# Designing a nanobody against a fungal ACB domain protein

The target is an ACB domain-containing protein from Agaricomycotina, and the sequence used may be just one domain of it.

Target sequence: MSAFDKAVAIVKALPADGPTKPTQDQQLEFYGLFKQANEGDCTGPAPGAFNFTAKYKYNAWKKLEGMSKDDAKAKYVALLKSMLEKADDADSKKALEELSA

Starting nanobody (VHH): QVQLVESGGGLVQPGGSLRLSCVASGFPISDPSVDPMGWFRQAPGKEREGLSLIYIRDGGKTSYSDSVKGRFTISRDNAKNTVYLQMNSLKPEDTAVYYCVAPLRLRGRFYIYWGQGTQVTVSS

Modelled complex:
Amino acid sequence: MSAFDKAVAIVKALPADGPTKPTQDQQLEFYGLFKQANEGDCTGPAPGAFNFTAKYKYNAWKKLEGMSKDDAKAKYVALLKSMLEKADDADSKKALEELSA
Amino acid sequence: QVQLVESGGGLVQPGGSLRLSCVASGFPISDPSVDPMGWFRQAPGKEREGLSLIYIRDGGKTSYSDSVKGRFTISRDNAKNTVYLQMNSLKPEDTAVYYCVAPLRLRGRFYIYWGQGTQVTVSS
């Protein structure tokens, strides 16, 4: 199981009310990196100007244009590590160990 | 605390005009991280529809949906922290609750703030 696959599973399992809950900006950053890692560059049309959530998601992915899939995977893992290190609770330390194994 | 308060709605005859105001508090509307402010409406039994946006960035660009282009004008007054919607040539199909909207980034998070809405009724 790759470090990226482990990171995705950890992010999905994060408690909704825990100390490591990602901010909305971090959720967008994870989304963009996930899409870049799995699909490469964003090539679809921009969503309509009035669809703010779709526009934020599109922009979070689109801004990564040119980043390799491997680099996107590495940045996804690094973002999660940064969050877990900041939280410094028992569950976050366990997740960090799992990610590094 | 972020709040948007709309006013200026009411009953108007077809062909008439209204000016809606949206007073913002808790943030300056001139902040470049506001991106963009605007107006939506919801008619009875219909989904909320985007009408107009105004940007601080991109030279203060405005945009309009096809349904209101040419009839409605969005503007802002930074000193009063207020966004306006001038509605001209009103039609019965413009009857709806009108909402002000502001997508904001605060403390590393983004939110989409909505006002409570103001009723506009265009009645022949």

The target's site comprises Gln24, Asp25, Leu28, Phe52, Lys55 and Tyr56 in helices, and Thr23, Ala49 and Phe50 in loops. Numbering runs sequentially along each chain, with no antibody scheme.

At the start, binder Phe40, Leu53, Val101, Pro103 and Ile112 gather around target Phe52. In CDR3, binder Arg105 forms a salt bridge with target Asp25, while binder Phe110 lies against target Gln24, Leu28 and Tyr56.

Every structure and binding outcome here is a prediction from a modeled interface, not a measurement. Each design is made from, and compared with, the best so far, called the working design.

1. What does P103I do in CDR3? Result: Computed binding is essentially unchanged. Proline touches target Phe52 and Tyr56, whereas isoleucine reaches only Phe52. Binder Gly108 gains a backbone hydrogen bond to target Asp25, but binder Val101 and Ile112 leave Phe52, so gains and losses may cancel. Proline stays.

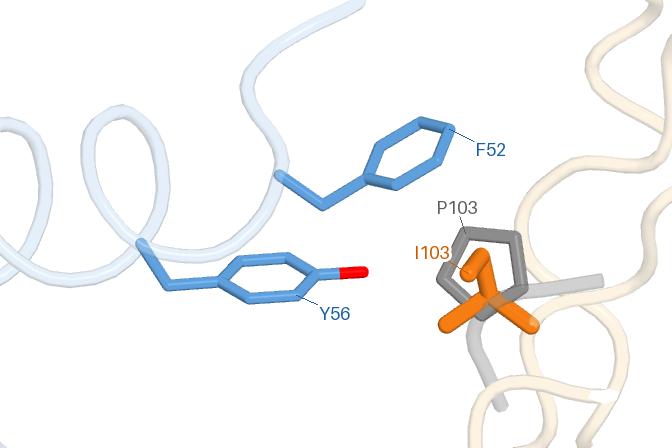
P103I beside target Phe52 and Tyr56, with the old side chain gray, the new one orange and target residues blue. These views use one predicted model apiece and draw its polar contacts as dashes; the text follows the consensus of the predictions, so the two can differ.

2. And P103W, at the same position? Result: Computed binding goes down. No reliable pose emerges, so the new contacts are unknown. Tryptophan may be too bulky for the space proline occupies against target Phe52 and Tyr56. The starting sequence remains the working design.

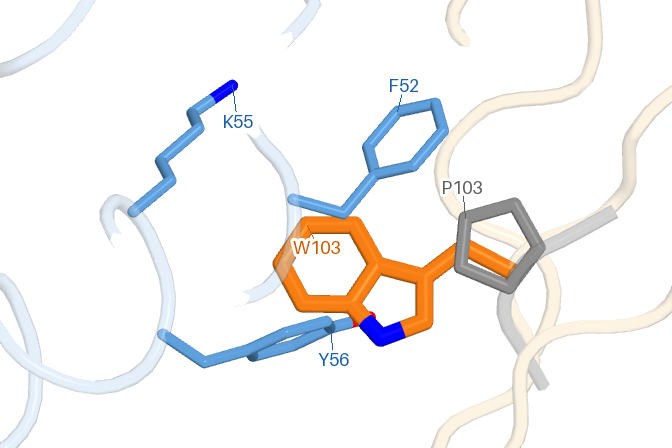
P103W laid onto the earlier design's pose, near target Phe52, Lys55 and Tyr56.

3. How does P36Y+P103V+F110I fare? Result: The combination is computed to be favorable and becomes the working design. In CDR1, Pro36 only grazes target Phe52, whereas tyrosine lies against Phe52, Lys55 and Tyr56, plausibly because its broad ring suits this largely aromatic surface. Binder Val103 keeps proline's partners, and Ile110 retains target Tyr56 and the backbone hydrogen bond to Gln24, though it loses Leu28. Binder Ser65 now meets target Phe50, binder Gly108 bonds to target Asp25, and binder Ile112 leaves Phe52. No single substitution can be credited.

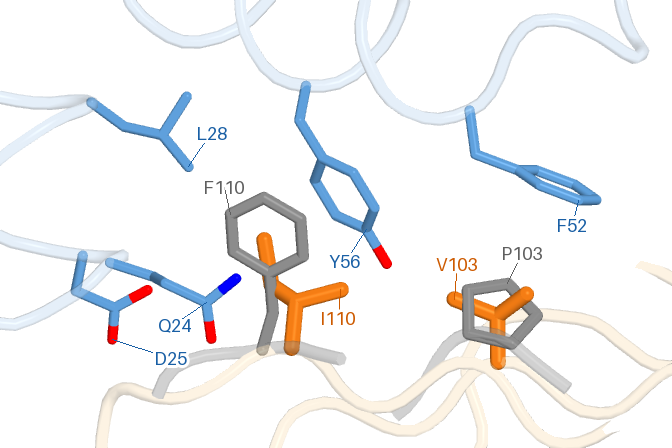
F110I and P103V among target Gln24, Asp25, Leu28, Phe52 and Tyr56.

4. What follows from R109N in CDR3? Result: Computed binding goes up sharply. Arginine merely brushes target Gln24 and Asp25, but asparagine forms a hydrogen bond with the Gln24 backbone. A short amide probably fits this spacing better than a long, flexible, charged side chain. Asn109 is carried forward.

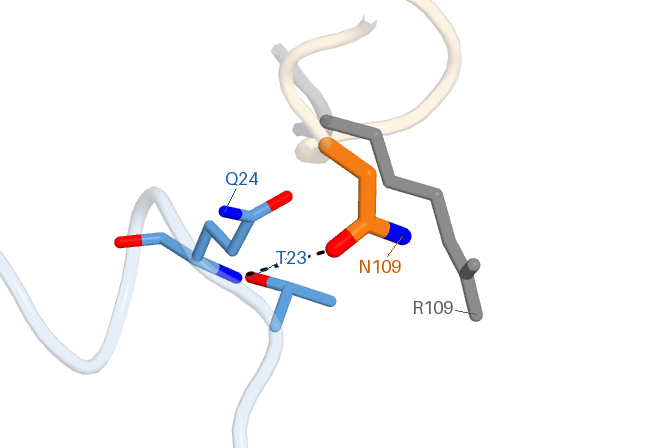
R109N beside target Thr23 and Gln24.

5. Does R57K in CDR2 make a difference? Result: The substitution is computed to be about neutral. Neither side chain holds a lasting contact with the target, and both are positive, so the interface probably sees little change. Arg57 stays.

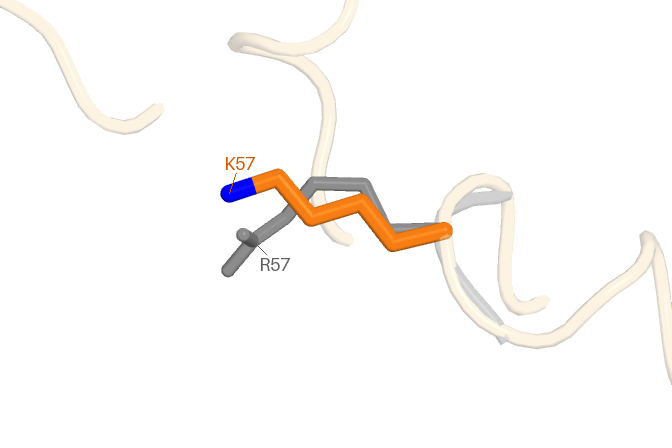
R57K, with no target residue near enough to draw.

6. What happens with V103P+R105Y+I110Y? Result: Computed binding goes down steeply, and the design is dropped. The original residues all touch target Tyr56, but the variant cannot be placed with confidence. Tyrosine lacks the charge for binder Arg105's salt bridge to target Asp25, which is one possible cause among these changes.

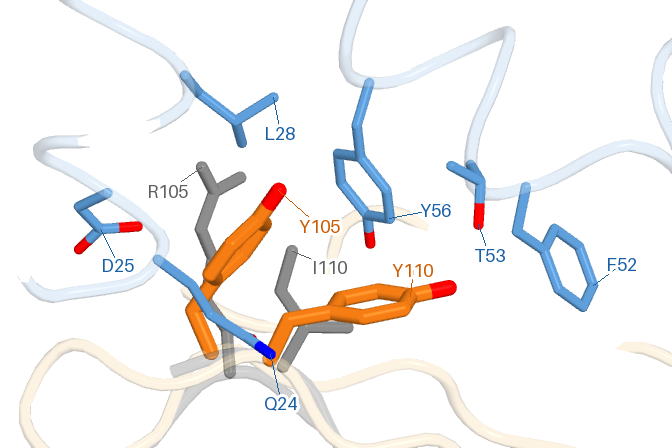
I110Y and R105Y near target Gln24, Asp25, Leu28, Phe52 and Tyr56.

7. Where does Y36A+R57S+I110L lead? Result: It is computed to be strongly unfavorable and is set aside. Binder Ala36 loses tyrosine's contacts with target Phe52, Lys55 and Tyr56. Binder Leu110 keeps isoleucine's contacts, and position 57 still has no steady partner. The missing ring is the likeliest cause, although it is not tested alone.

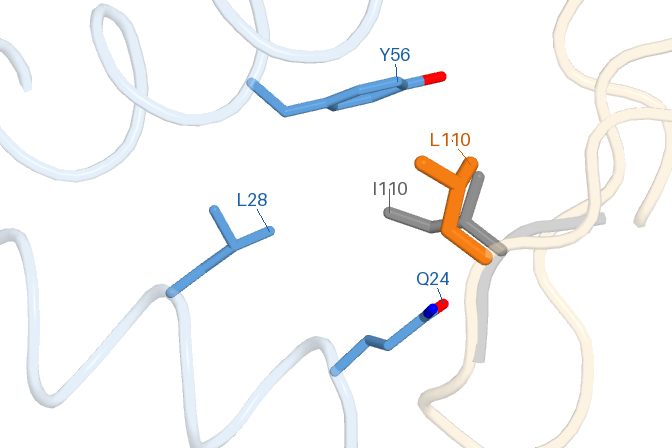
I110L beside target Gln24, Leu28 and Tyr56.

8. What about Y36E+L53K+R105M, which spans all three CDRs? Result: Computed binding goes far down, so the working design stands. There is no trustworthy pose to inspect. Charges replace binder Tyr36 and Leu53, which both cover target Phe52, and methionine cannot form a salt bridge with target Asp25. Any of these could contribute.

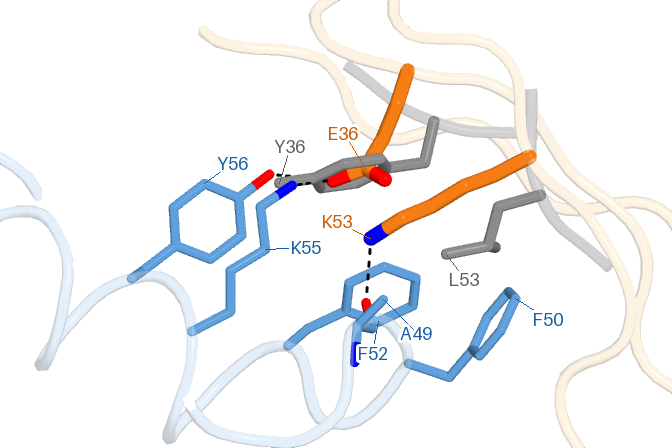
L53K and Y36E near target Ala49, Phe50, Phe52, Lys55 and Tyr56.

9. What comes of S30N+Y55D+D58E in CDR1 and CDR2? Result: Computed binding goes up, and all three substitutions enter the working design. Binder Tyr55 only skims target Ala49 and Lys55, and none of the new side chains makes a steady contact. Binder Arg105 gains packing against target Asp25, while binder Leu53 loses target Ala49. The contacts do not clearly explain the gain.

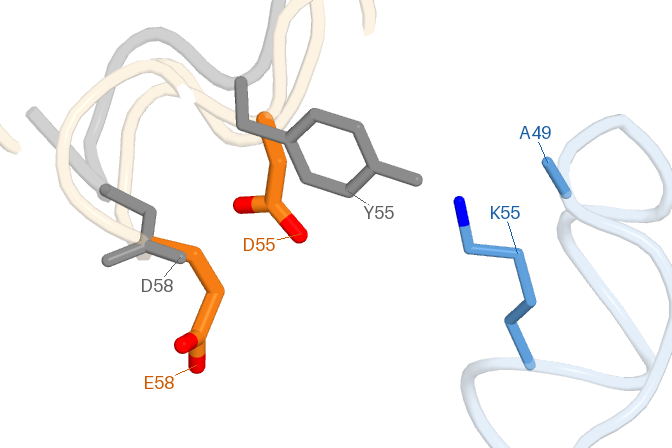
Y55D and D58E with target Ala49 and Lys55.

10. How does D35F+Y36E+V103L compare? Result: The set is computed to be unfavorable and is not kept. Binder Phe35 still touches target Tyr56 but loses aspartate's hydrogen bond to it. Binder Glu36 trades tyrosine's packing for a salt bridge with target Lys55 and a hydrogen bond to Tyr56. Binder Leu103 keeps valine's partners, while Arg105 loses target Tyr56. The new polar bonds apparently do not repay the losses.

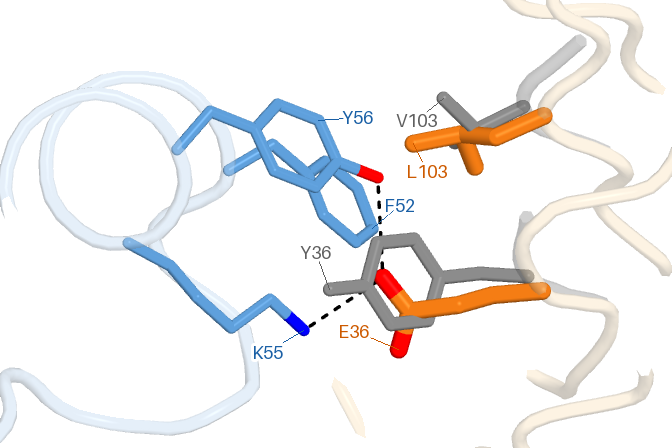
Y36E and V103L beside target Phe52, Lys55 and Tyr56.

11. What is the effect of V103N+R105K+N109R? Result: Computed binding goes down, and the working design is retained. Binder Lys105 preserves the salt bridge with target Asp25, but positions 103 and 105 both lose target Tyr56. Binder Arg109 gives up the hydrogen bond to target Gln24. That reverses design 4, so lysine itself cannot be judged here.

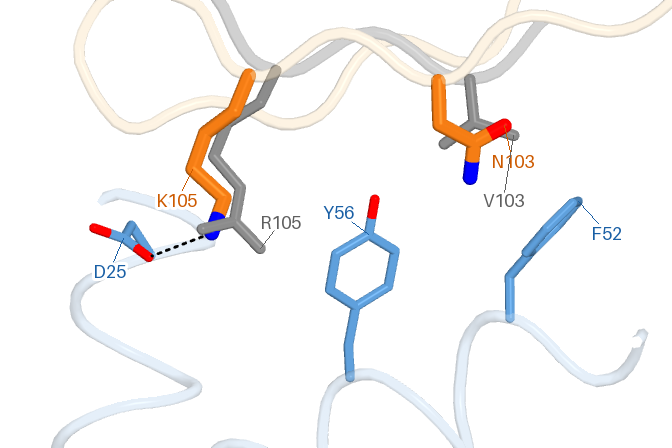
R105K and V103N with target Asp25, Phe52 and Tyr56.

12. What does R105Y do alone? Result: It is computed to be highly unfavorable. Tyrosine touches target Asp25 and forms a hydrogen bond with it, but the salt bridge and the contact with target Tyr56 disappear. A neutral ring seems a poor replacement, even though binder Leu53 and Ile112 regain contacts elsewhere. Arg105 stays.

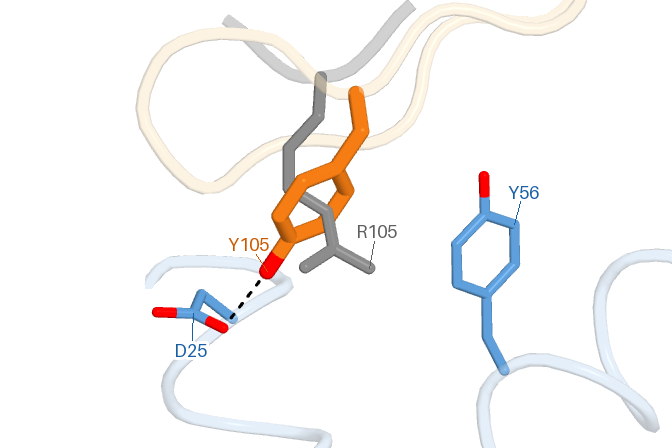
R105Y beside target Asp25 and Tyr56.

13. And R105D? Result: Computed binding goes down. Aspartate puts a negative charge near target Asp25, presumably turning attraction into repulsion, and no longer reaches Tyr56. Binder Tyr36 gains a hydrogen bond to target Lys55, which may help explain why the drop is smaller than with R105Y. Arginine again stays.

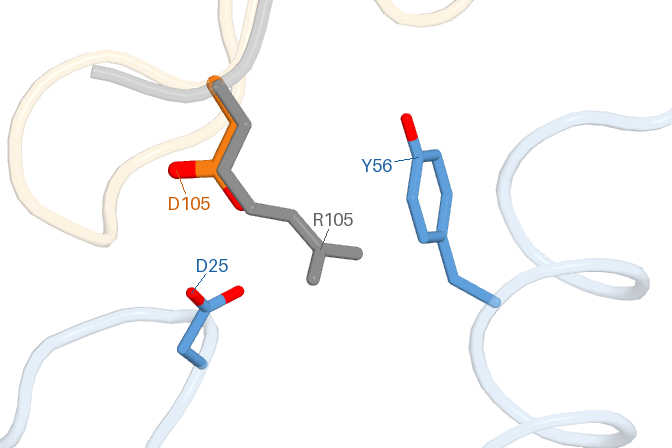
R105D beside target Asp25 and Tyr56.

14. How does Y36W+R107F+G108E turn out? Result: This design is computed to be unfavorable and is discarded. Binder Trp36 keeps tyrosine's partners, and Phe107 loses a faint contact with target Thr23. Binder Glu108 rests against target Thr23 and Asp25 but, unlike glycine, makes no backbone hydrogen bond to Gln24. Glycine's flexibility may let the loop bond to Gln24 and Asp25 together.

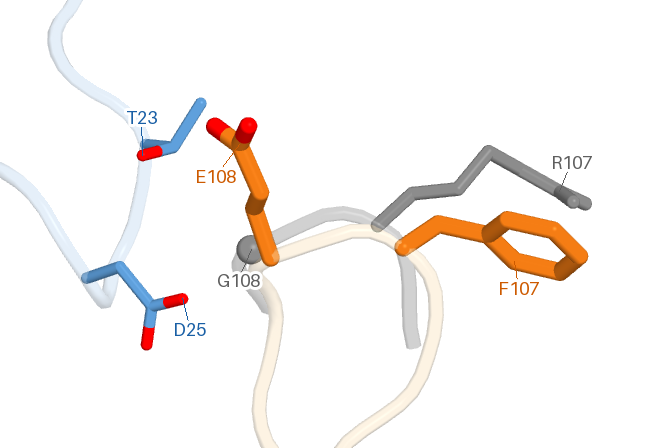
G108E and R107F near target Thr23 and Asp25.

15. What does Y36E+V101N+I110F bring? Result: Computed binding goes down by a wide margin, and nothing is carried forward. Binder Glu36 pairs with target Lys55 but loses Tyr56, and binder Asn101 scarcely reaches target Phe52. Binder Phe110 recovers packing on target Gln24 and Leu28, yet binder Asp35 and Val103 no longer press against Tyr56. Poorer coverage of the target's aromatic rings is a plausible cause.

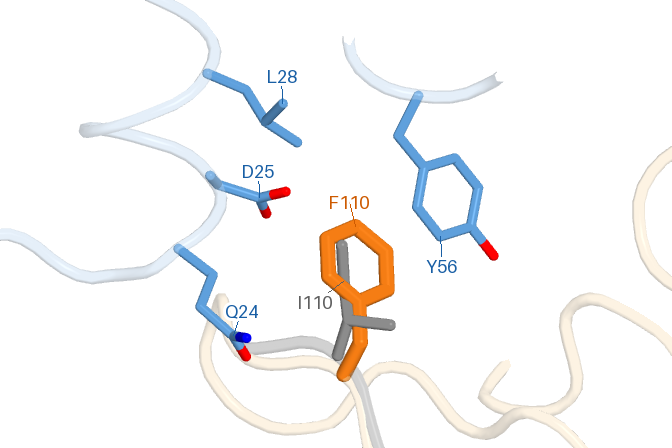
I110F among target Gln24, Asp25, Leu28 and Tyr56.

16. What happens when I110V removes one carbon? Result: The substitution is computed to be unfavorable, so Ile110 stays. Valine keeps the backbone hydrogen bond to target Gln24 and the contact with Tyr56. However, binder Tyr36 leaves Tyr56 while gaining a hydrogen bond to target Lys55, and binder Arg105 loses packing against target Asp25. The cost may therefore be indirect.

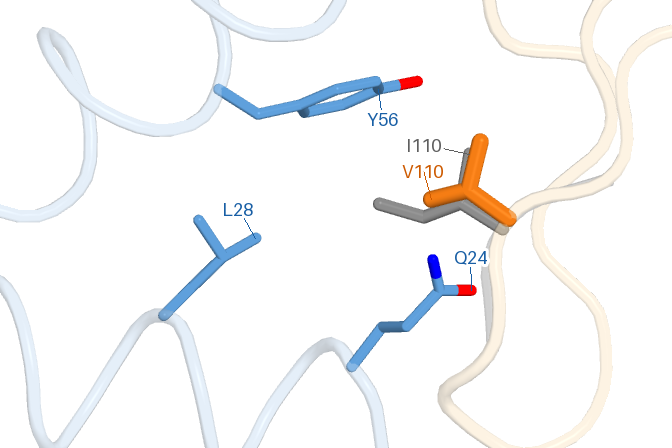
I110V beside target Gln24, Leu28 and Tyr56.

The best overall is design 9, which carries S30N+P36Y+Y55D+D58E+P103V+R109N+F110I. Its computed binding is far above that of the start, and its interface is predicted with confidence.

Final sequence: QVQLVESGGGLVQPGGSLRLSCVASGFPINDPSVDYMGWFRQAPGKEREGLSLIDIREGGKTSYSDSVKGRFTISRDNAKNTVYLQMNSLKPEDTAVYYCVAVLRLRGNIYIYWGQGTQVTVSS

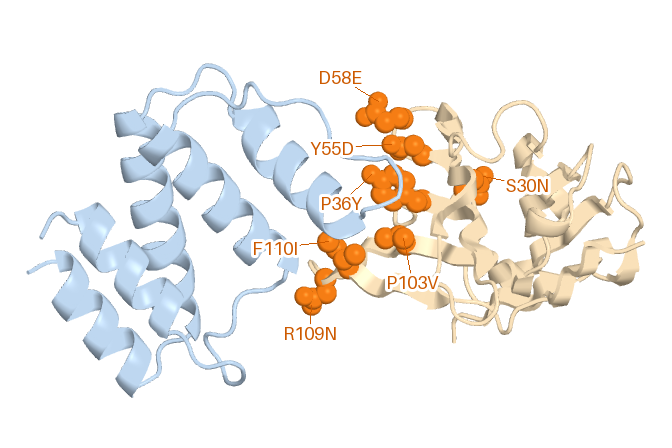
The final complex, with the target pale blue, the binder pale orange and side chains that differ from the start as orange spheres.

What, then, does this target want from a binder? Around target Phe50, Phe52 and Tyr56, the predictions favor largely nonpolar cover: tyrosine at binder position 36, compact valines at 101 and 103, and isoleucine at 110, supported by Phe40 and Leu53. Binder Asp35 adds a hydrogen bond to target Tyr56. At target Gln24 and Asp25, they favor precise polar partners: arginine at binder position 105 for the salt bridge, asparagine at 109 for its hydrogen bond, and probably glycine at 108 for backbone pairing.

Single substitutions in these predictions argue against tryptophan at 103, tyrosine or aspartate at 105, arginine at 109 and valine at 110. Less certainly, because they appear only in combinations, alanine or glutamate at 36 and polar side chains at 53, 101 or 103 are also best avoided.